User: A tyrosine on a helix of this BolA family protein from Anthocerotibacteraceae sits amid the site a nanobody covers. How does the nanobody meet it?
Target: MTTPTQVLTALQMAFPGAQITAEDSACGHGSEHFSVQVVSPDFVGQGLVERHRRVYAALGPFLQEDMHALMIEALAPDEVRVTP
Starting nanobody: QVQLVESGGGLVQAGGSLRLSCAASGRTSSLYEMGWFRQAPGKEREFVAAINLIVDFTYYADSVKGRFTISRDNAKNTVYLQMNSLKPEDTAVYYCAAITRLYFFSRLPEDYDYWGQGTQVTVSS

In silico complex, binder last:
Amino acid sequence: MTTPTQVLTALQMAFPGAQITAEDSACGHGSEHFSVQVVSPDFVGQGLVERHRRVYAALGPFLQEDMHALMIEALAPDEVRVTP
Amino acid sequence: QVQLVESGGGLVQAGGSLRLSCAASGRTSSLYEMGWFRQAPGKEREFVAAINLIVDFTYYADSVKGRFTISRDNAKNTVYLQMNSLKPEDTAVYYCAAITRLYFFSRLPEDYDYWGQGTQVTVSS
Repeated sequence: MTTPTQVLTALQMAFPGAQITAEDSACGHGSEHFSVQVVSPDFVGQGLVERHRRVYAALGPFLQEDMHALMIEALAPDEVRVTP
Repeated sequence: QVQLVESGGGLVQAGGSLRLSCAASGRTSSLYEMGWFRQAPGKEREFVAAINLIVDFTYYADSVKGRFTISRDNAKNTVYLQMNSLKPEDTAVYYCAAITRLYFFSRLPEDYDYWGQGTQVTVSS
């Protein structure tokens, strides 16, 4: 079973220096959503589709095996909203 | 605003093959992922296969891996499901479905925004 730690590790390898969060939304019955946020200077000037492609490439093995749903947020540092 | 139309279903002998097609029309530029689900009588709708239309990642339910292949026509808004080595257990109505949310991958039917009307596949022993 894919864990948040495994996902975090894969993303850290793909995006050195990025600020990354990876959470499993508790595998709710009928709603098993994994959420990742990658904040990387590598995304500056890069379009949203290409950012997504890069995250998919990093998570490919998990997507093929046992990840039921995945939400991705790929941001440049100046795009991070300050929220409580 | 997106219509999905399946075709290619029918009756086939066990061990045989069928190819399903799903043609998308309308605001197809908003489609992010397309997939196939199936529902046998008395059972819940289950995931079969999907393809991410941005990066061409494909993924499958364990029960069909190695036998079914999902693909797309680069020139058309059409997705295919090639079904080989068919078994009676594959008998079901097959539905095409699509997600229009960017940055979202799912094998869960409740996350799909658009659905076709379904095509019957019957595999006789």

Expert: CDR2 lies against that tyrosine, the target's Y56, and its helical neighbours. CDR3 pairs backbone to backbone with the target's H68, L70 and I72, along a strand and its preceding loop. Numbering is sequential along each chain, not an antibody scheme. All structures and binding outcomes here are computed predictions, not laboratory measurements. Each mutant is built on and compared with the reference, the best design so far.

User: What comes of the nanobody replacements F to Y at position 57, Y to F at 59 and D to Q at 111?

Expert: They are predicted to impair binding severely, and no reliable complex emerges. In the reference, F57 rests on the target's Y56, G60 and L63, Y59 hardly reaches the target, and D111 hydrogen bonds to its H33. An added hydroxyl at 57 or the lost charge at 111 could be responsible.

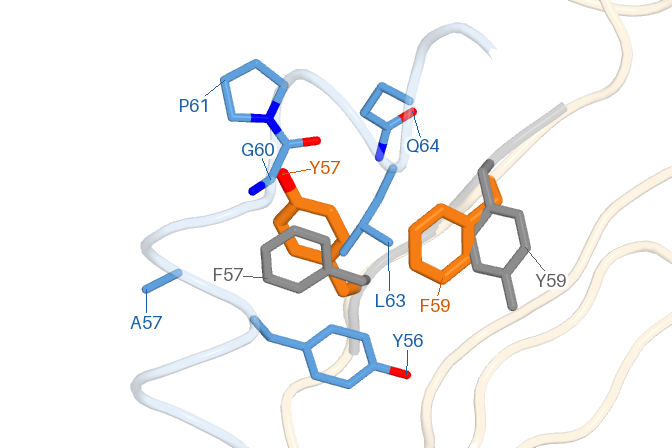
Positions 57 (F to Y) and 59 (Y to F) near target Y56, G60, L63 and Q64, with old side chains gray, new ones orange and target residues blue. These views use one predicted model apiece and draw its polar contacts as dashes; the description keeps to bonds found in a majority of the models.

User: And Y to G at position 59 with Y to W at 103?

Expert: Predicted binding stays about level. W103 keeps the backbone bond to target I72, still covers L48 and H52, and adds V49, though the nanobody's F105 and R107 lose some contacts. Position 103 seems to accept a larger ring, and the ring at 59 looks dispensable.

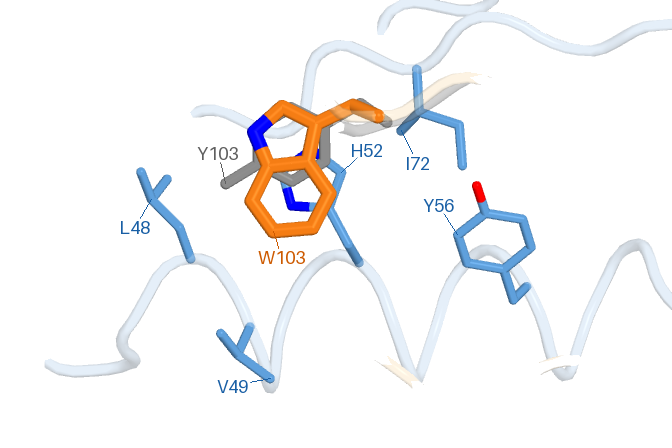
Y to W at position 103 beside target L48, V49, H52 and I72.

User: What about N to Y at position 52, L to I at 108 and D to E at 111?

Expert: This mutant is predicted to diminish binding sharply and has no dependable pose. Originally N52 hydrogen bonds to target Y56, L108 lies on S31 and H68, and D111 bonds to H33. Tyrosine may crowd Y56, or glutamate may keep the charge but overreach H33.

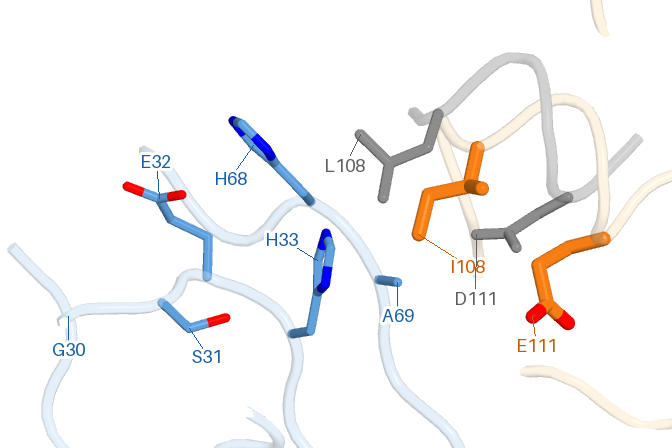
L to I at position 108 and D to E at 111 near target S31, H33 and H68.

User: Suppose S goes to R at position 106 and D to K at 111.

Expert: The pair is predicted to impair binding greatly, with no trustworthy placement. The small S106 sits against target A69, where arginine may not fit, and lysine reverses the charge facing the target's H33. Either could suffice.

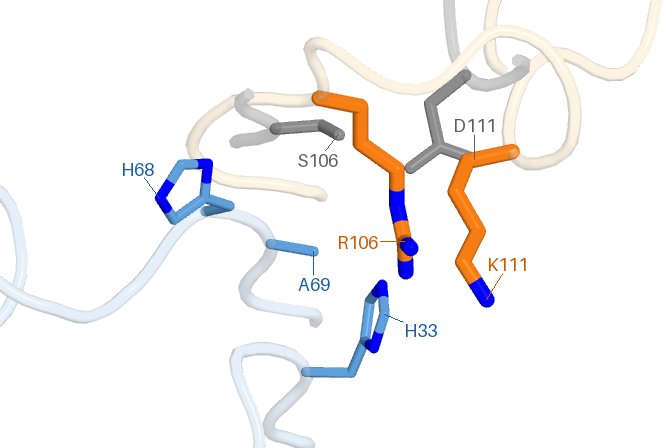
S to R at position 106 and D to K at 111 near target H33, H68 and A69.

User: What does R to P at position 107 do alone?

Expert: It is predicted to diminish binding, and the pose becomes uncertain. R107 hydrogen bonds to the backbone of target L63, Q64 and M67, around the end of a helix, and its own backbone pairs with H68. Proline has neither the long donor side chain nor a backbone NH, which probably explains the loss.

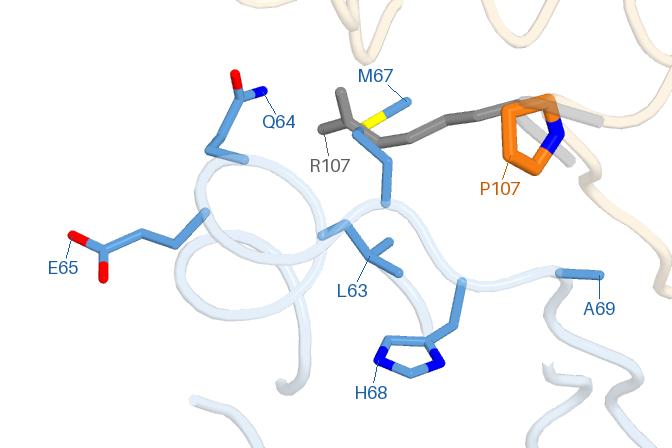
R to P at position 107 beside target L63, Q64, M67 and H68.

User: And F to V at position 105?

Expert: Little change in binding is predicted. F105 touches target L63, M67, A69 and L70, while valine touches Y56, L63 and L70 and retains the backbone bond to L70. This hydrophobic patch apparently does not require a ring.

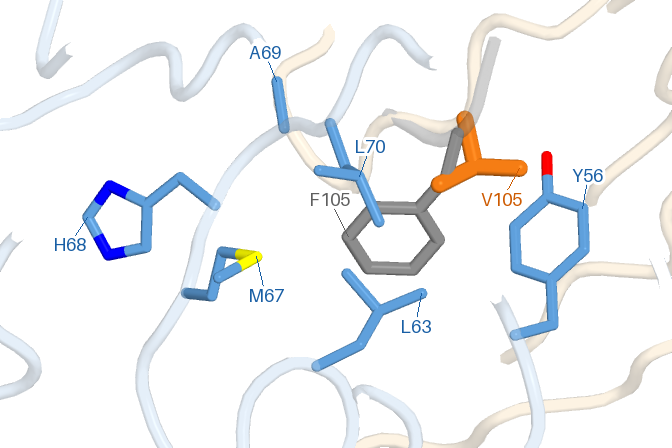
F to V at position 105 among target Y56, L63, A69 and L70.

User: How do Y to L at position 59, Y to L at 103 and D to Q at 111 fare?

Expert: They are predicted to impair binding heavily, leaving no credible pose. The ring lying on target L48 and H52 is gone, as is the aspartate facing H33. Every collapse this large so far includes a replacement of D111, which makes it suspect, although it never changes alone.

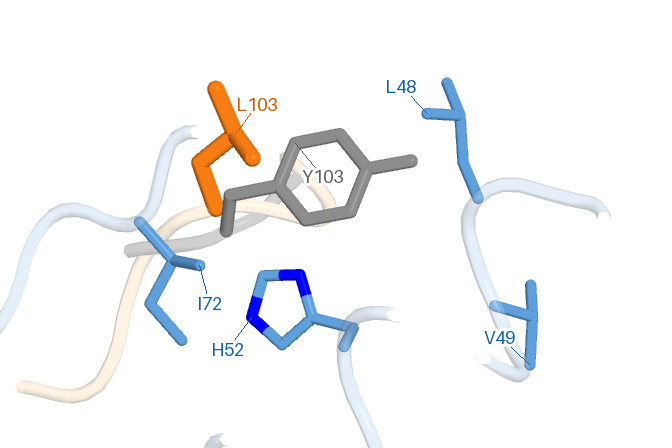
Y to L at position 103 near target L48, V49, H52 and I72.

User: What of I to E at position 54, F to M at 105 and L to I at 108?

Expert: Together they are predicted to improve binding, and this mutant becomes the reference. Flexible M105 settles against target Y56 and L63 and keeps the L70 backbone bond. I108 retains H68 but leaves S31. Where I54 rested on target V49, E54 only grazes V49 and R53, whose positive charge may suit it. No single replacement can take the credit.

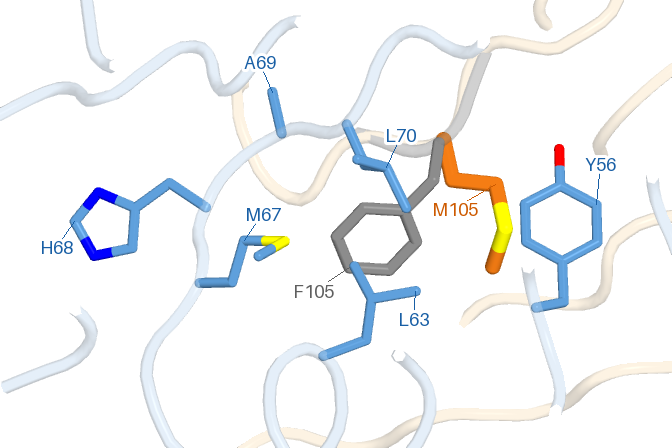
F to M at position 105 beside target Y56, L63 and L70.

User: What follows from Y to V at position 103 and I to V at 108?

Expert: These are predicted to diminish binding. V103 holds on to target H52 and I72 but cannot reach L48, and V108 merely brushes H68. Smaller side chains plausibly cover too little surface, and a new hydrogen bond from E54 to target H52 does not compensate.

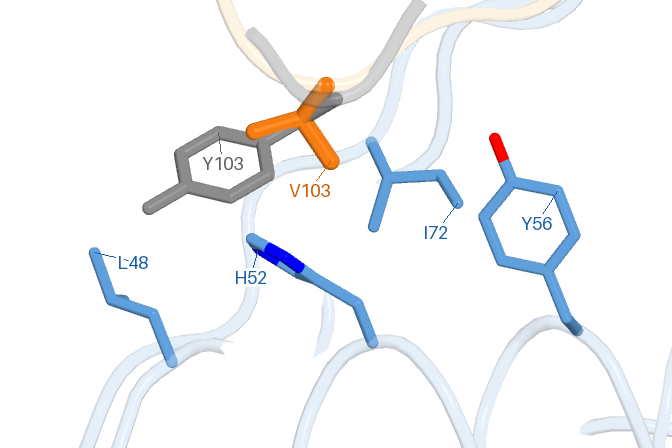
Y to V at position 103 near target L48, H52 and I72.

User: And M to F at position 105 with R to T at 107?

Expert: The combination is predicted to impair binding markedly. Threonine still bonds to the backbone of target H68 but is too short to reach that of L63, Q64 and M67. F105 exchanges target Y56 for L70, and F57 slips off L63 and Q64. Since the starting design accommodates F105, losing arginine is the likelier cause.

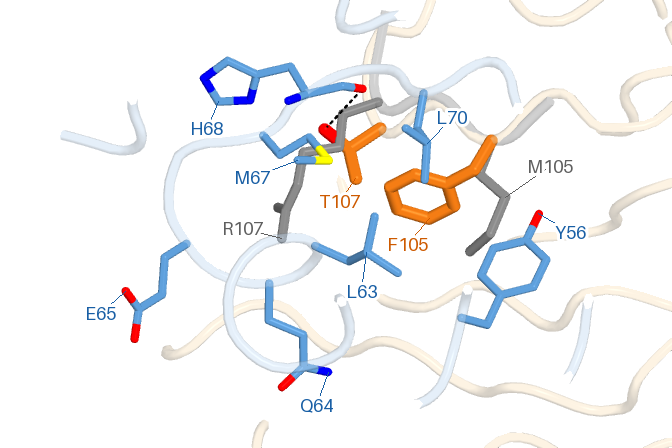
M to F at position 105 and R to T at 107 near target L63, Q64, M67, H68 and L70.

User: What about N to L at position 52, Y to E at 59 and Y to F at 103?

Expert: This set is predicted to diminish binding. L52 touches target Y56 much as asparagine does, E59 stays peripheral, and F103 keeps L48, H52 and the I72 backbone bond. The nanobody's Y32 gains a bond to Y56, but its K65 and R107 both release the backbone of target Q64. An acid near those basic residues might disturb them, though the replacements cannot be separated.

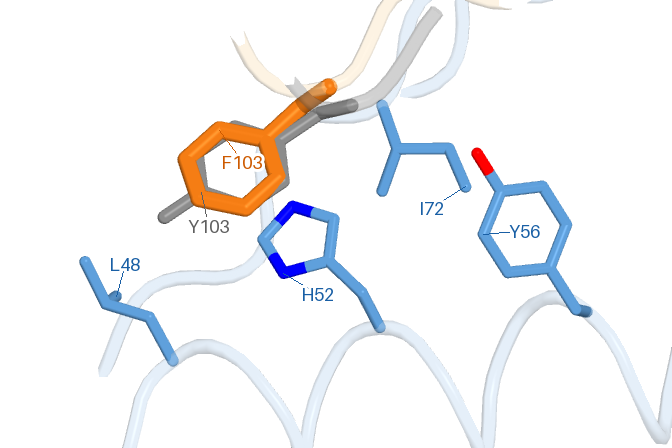
Y to F at position 103 beside target L48, H52 and I72.

User: Does F to Y at position 104 matter?

Expert: It is predicted to leave binding much the same. F104 lies on target H33, L70 and M71. Tyrosine keeps M71 and hydrogen bonds to H33 but gives up L70, apparently an even trade.

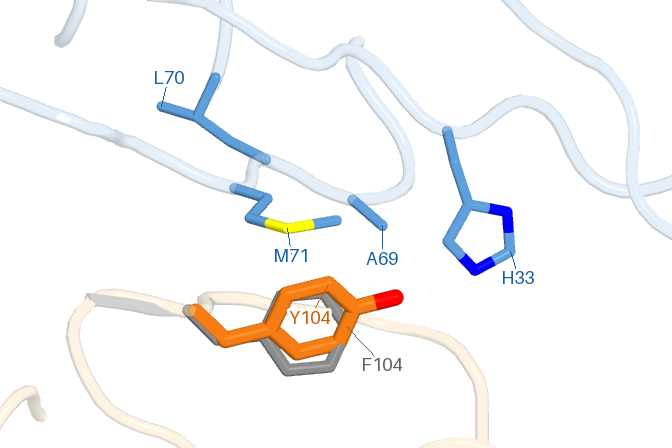
F to Y at position 104 near target H33, L70 and M71.

User: How about F to L at position 57, I to V at 108 and D to P at 111?

Expert: They are predicted to impair binding drastically, and no convincing pose remains. Leucine replaces the ring over target G60, L63 and Q64, and valine offers H68 less surface. Proline cannot reproduce the aspartate's bond to target H33 and may also distort CDR3.

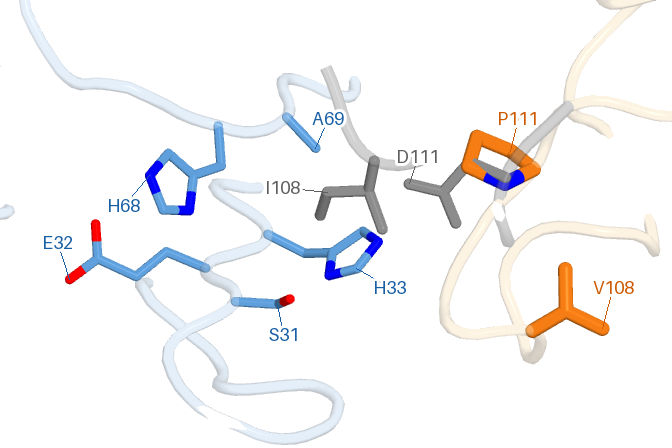
D to P at position 111 and I to V at 108, overlaid on the reference's pose near target H33 and H68.

User: And T to L at position 58?

Expert: Predicted binding is essentially unaffected. This residue bonds to target Q64 through its backbone, which leucine does equally well, so the side chain seems to matter little.

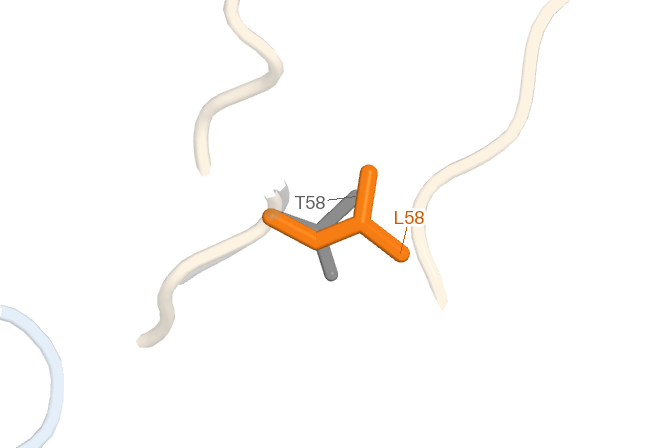
T to L at position 58, with no target residue close enough to draw.

User: What happens with E to M at position 54?

Expert: No real shift in binding is predicted. Methionine, like glutamate, only skims target V49 and R53, while F57 regains contact with Y56. The negative charge therefore looks unnecessary in this reference.

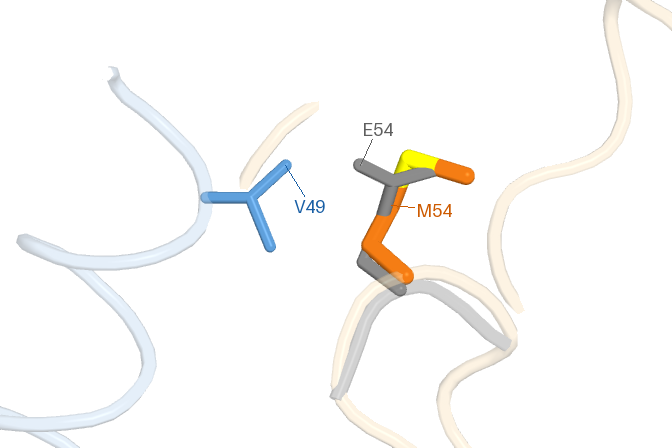
E to M at position 54 near target V49.

User: What about Y to F at position 59 with I to L at 108?

Expert: This pair is predicted to boost binding and becomes the reference. F59 remains at the fringe of target L63 and Q64, and L108 lies on H68 as isoleucine does. Elsewhere E54 moves onto target V49 and H52, hydrogen bonding to the latter, while Y103 leaves L48. That bond also appears in the mutant carrying V103, so the contacts do not clearly explain the gain.

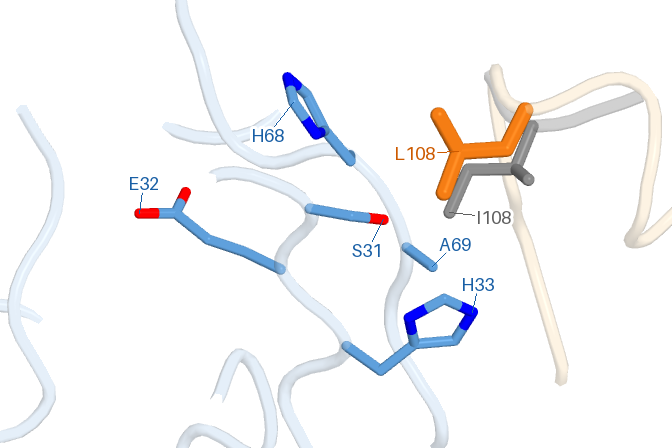
I to L at position 108 near target S31, E32, H33 and H68.

User: And M to V at position 105?

Expert: It is predicted to improve binding, making this the reference. Methionine here touches target Y56, whereas valine touches both Y56 and L63, still with the L70 backbone bond. A compact, β-branched residue may suit this strand-like pairing. Valine is neutral against the starting phenylalanine, so its value seems to depend on what it replaces and on its surroundings.

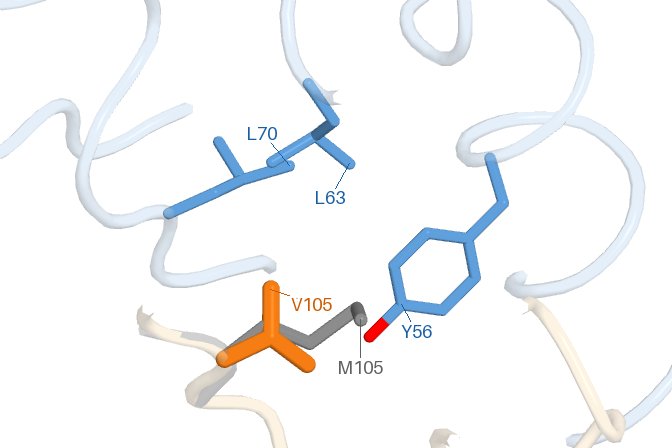
M to V at position 105 beside target Y56, L63 and L70.

User: Which design is best overall?

Expert: The current reference, which is predicted to improve binding greatly over the start and has a confidently modelled interface. It carries I to E at position 54, Y to F at 59 and F to V at 105, with leucine restored at 108.
Final nanobody: QVQLVESGGGLVQAGGSLRLSCAASGRTSSLYEMGWFRQAPGKEREFVAAINLEVDFTFYADSVKGRFTISRDNAKNTVYLQMNSLKPEDTAVYYCAAITRLYFVSRLPEDYDYWGQGTQVTVSS

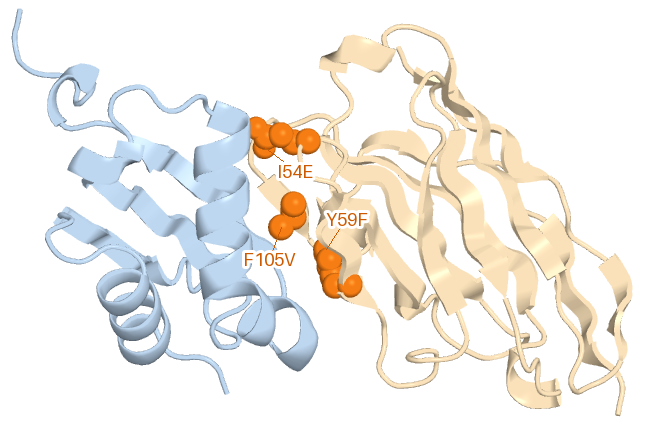
The whole final complex, with the target pale blue, the nanobody pale orange and side chains that differ from the start as orange spheres.

User: What does this target want from a binder?

Expert: The predictions favor a CDR3 whose backbone pairs with target H68, L70 and I72. Along it, they favor an aromatic residue at 103 against target H52, another at 104 over M71, a hydrophobe such as valine at 105 against Y56 and L63, and leucine at 108 on H68. Arginine at 107 reaches the target's backbone near the helix end, and aspartate at 111 bonds to H33.

In CDR2, the favored design keeps N52 and F57 around target Y56, while positions 54, 58 and 59 allow more variety. The predictions argue against proline or threonine at 107 and, on evidence from combined replacements only, against changing D111, shrinking 103 to an aliphatic residue, or putting bulky side chains at 52 or 106.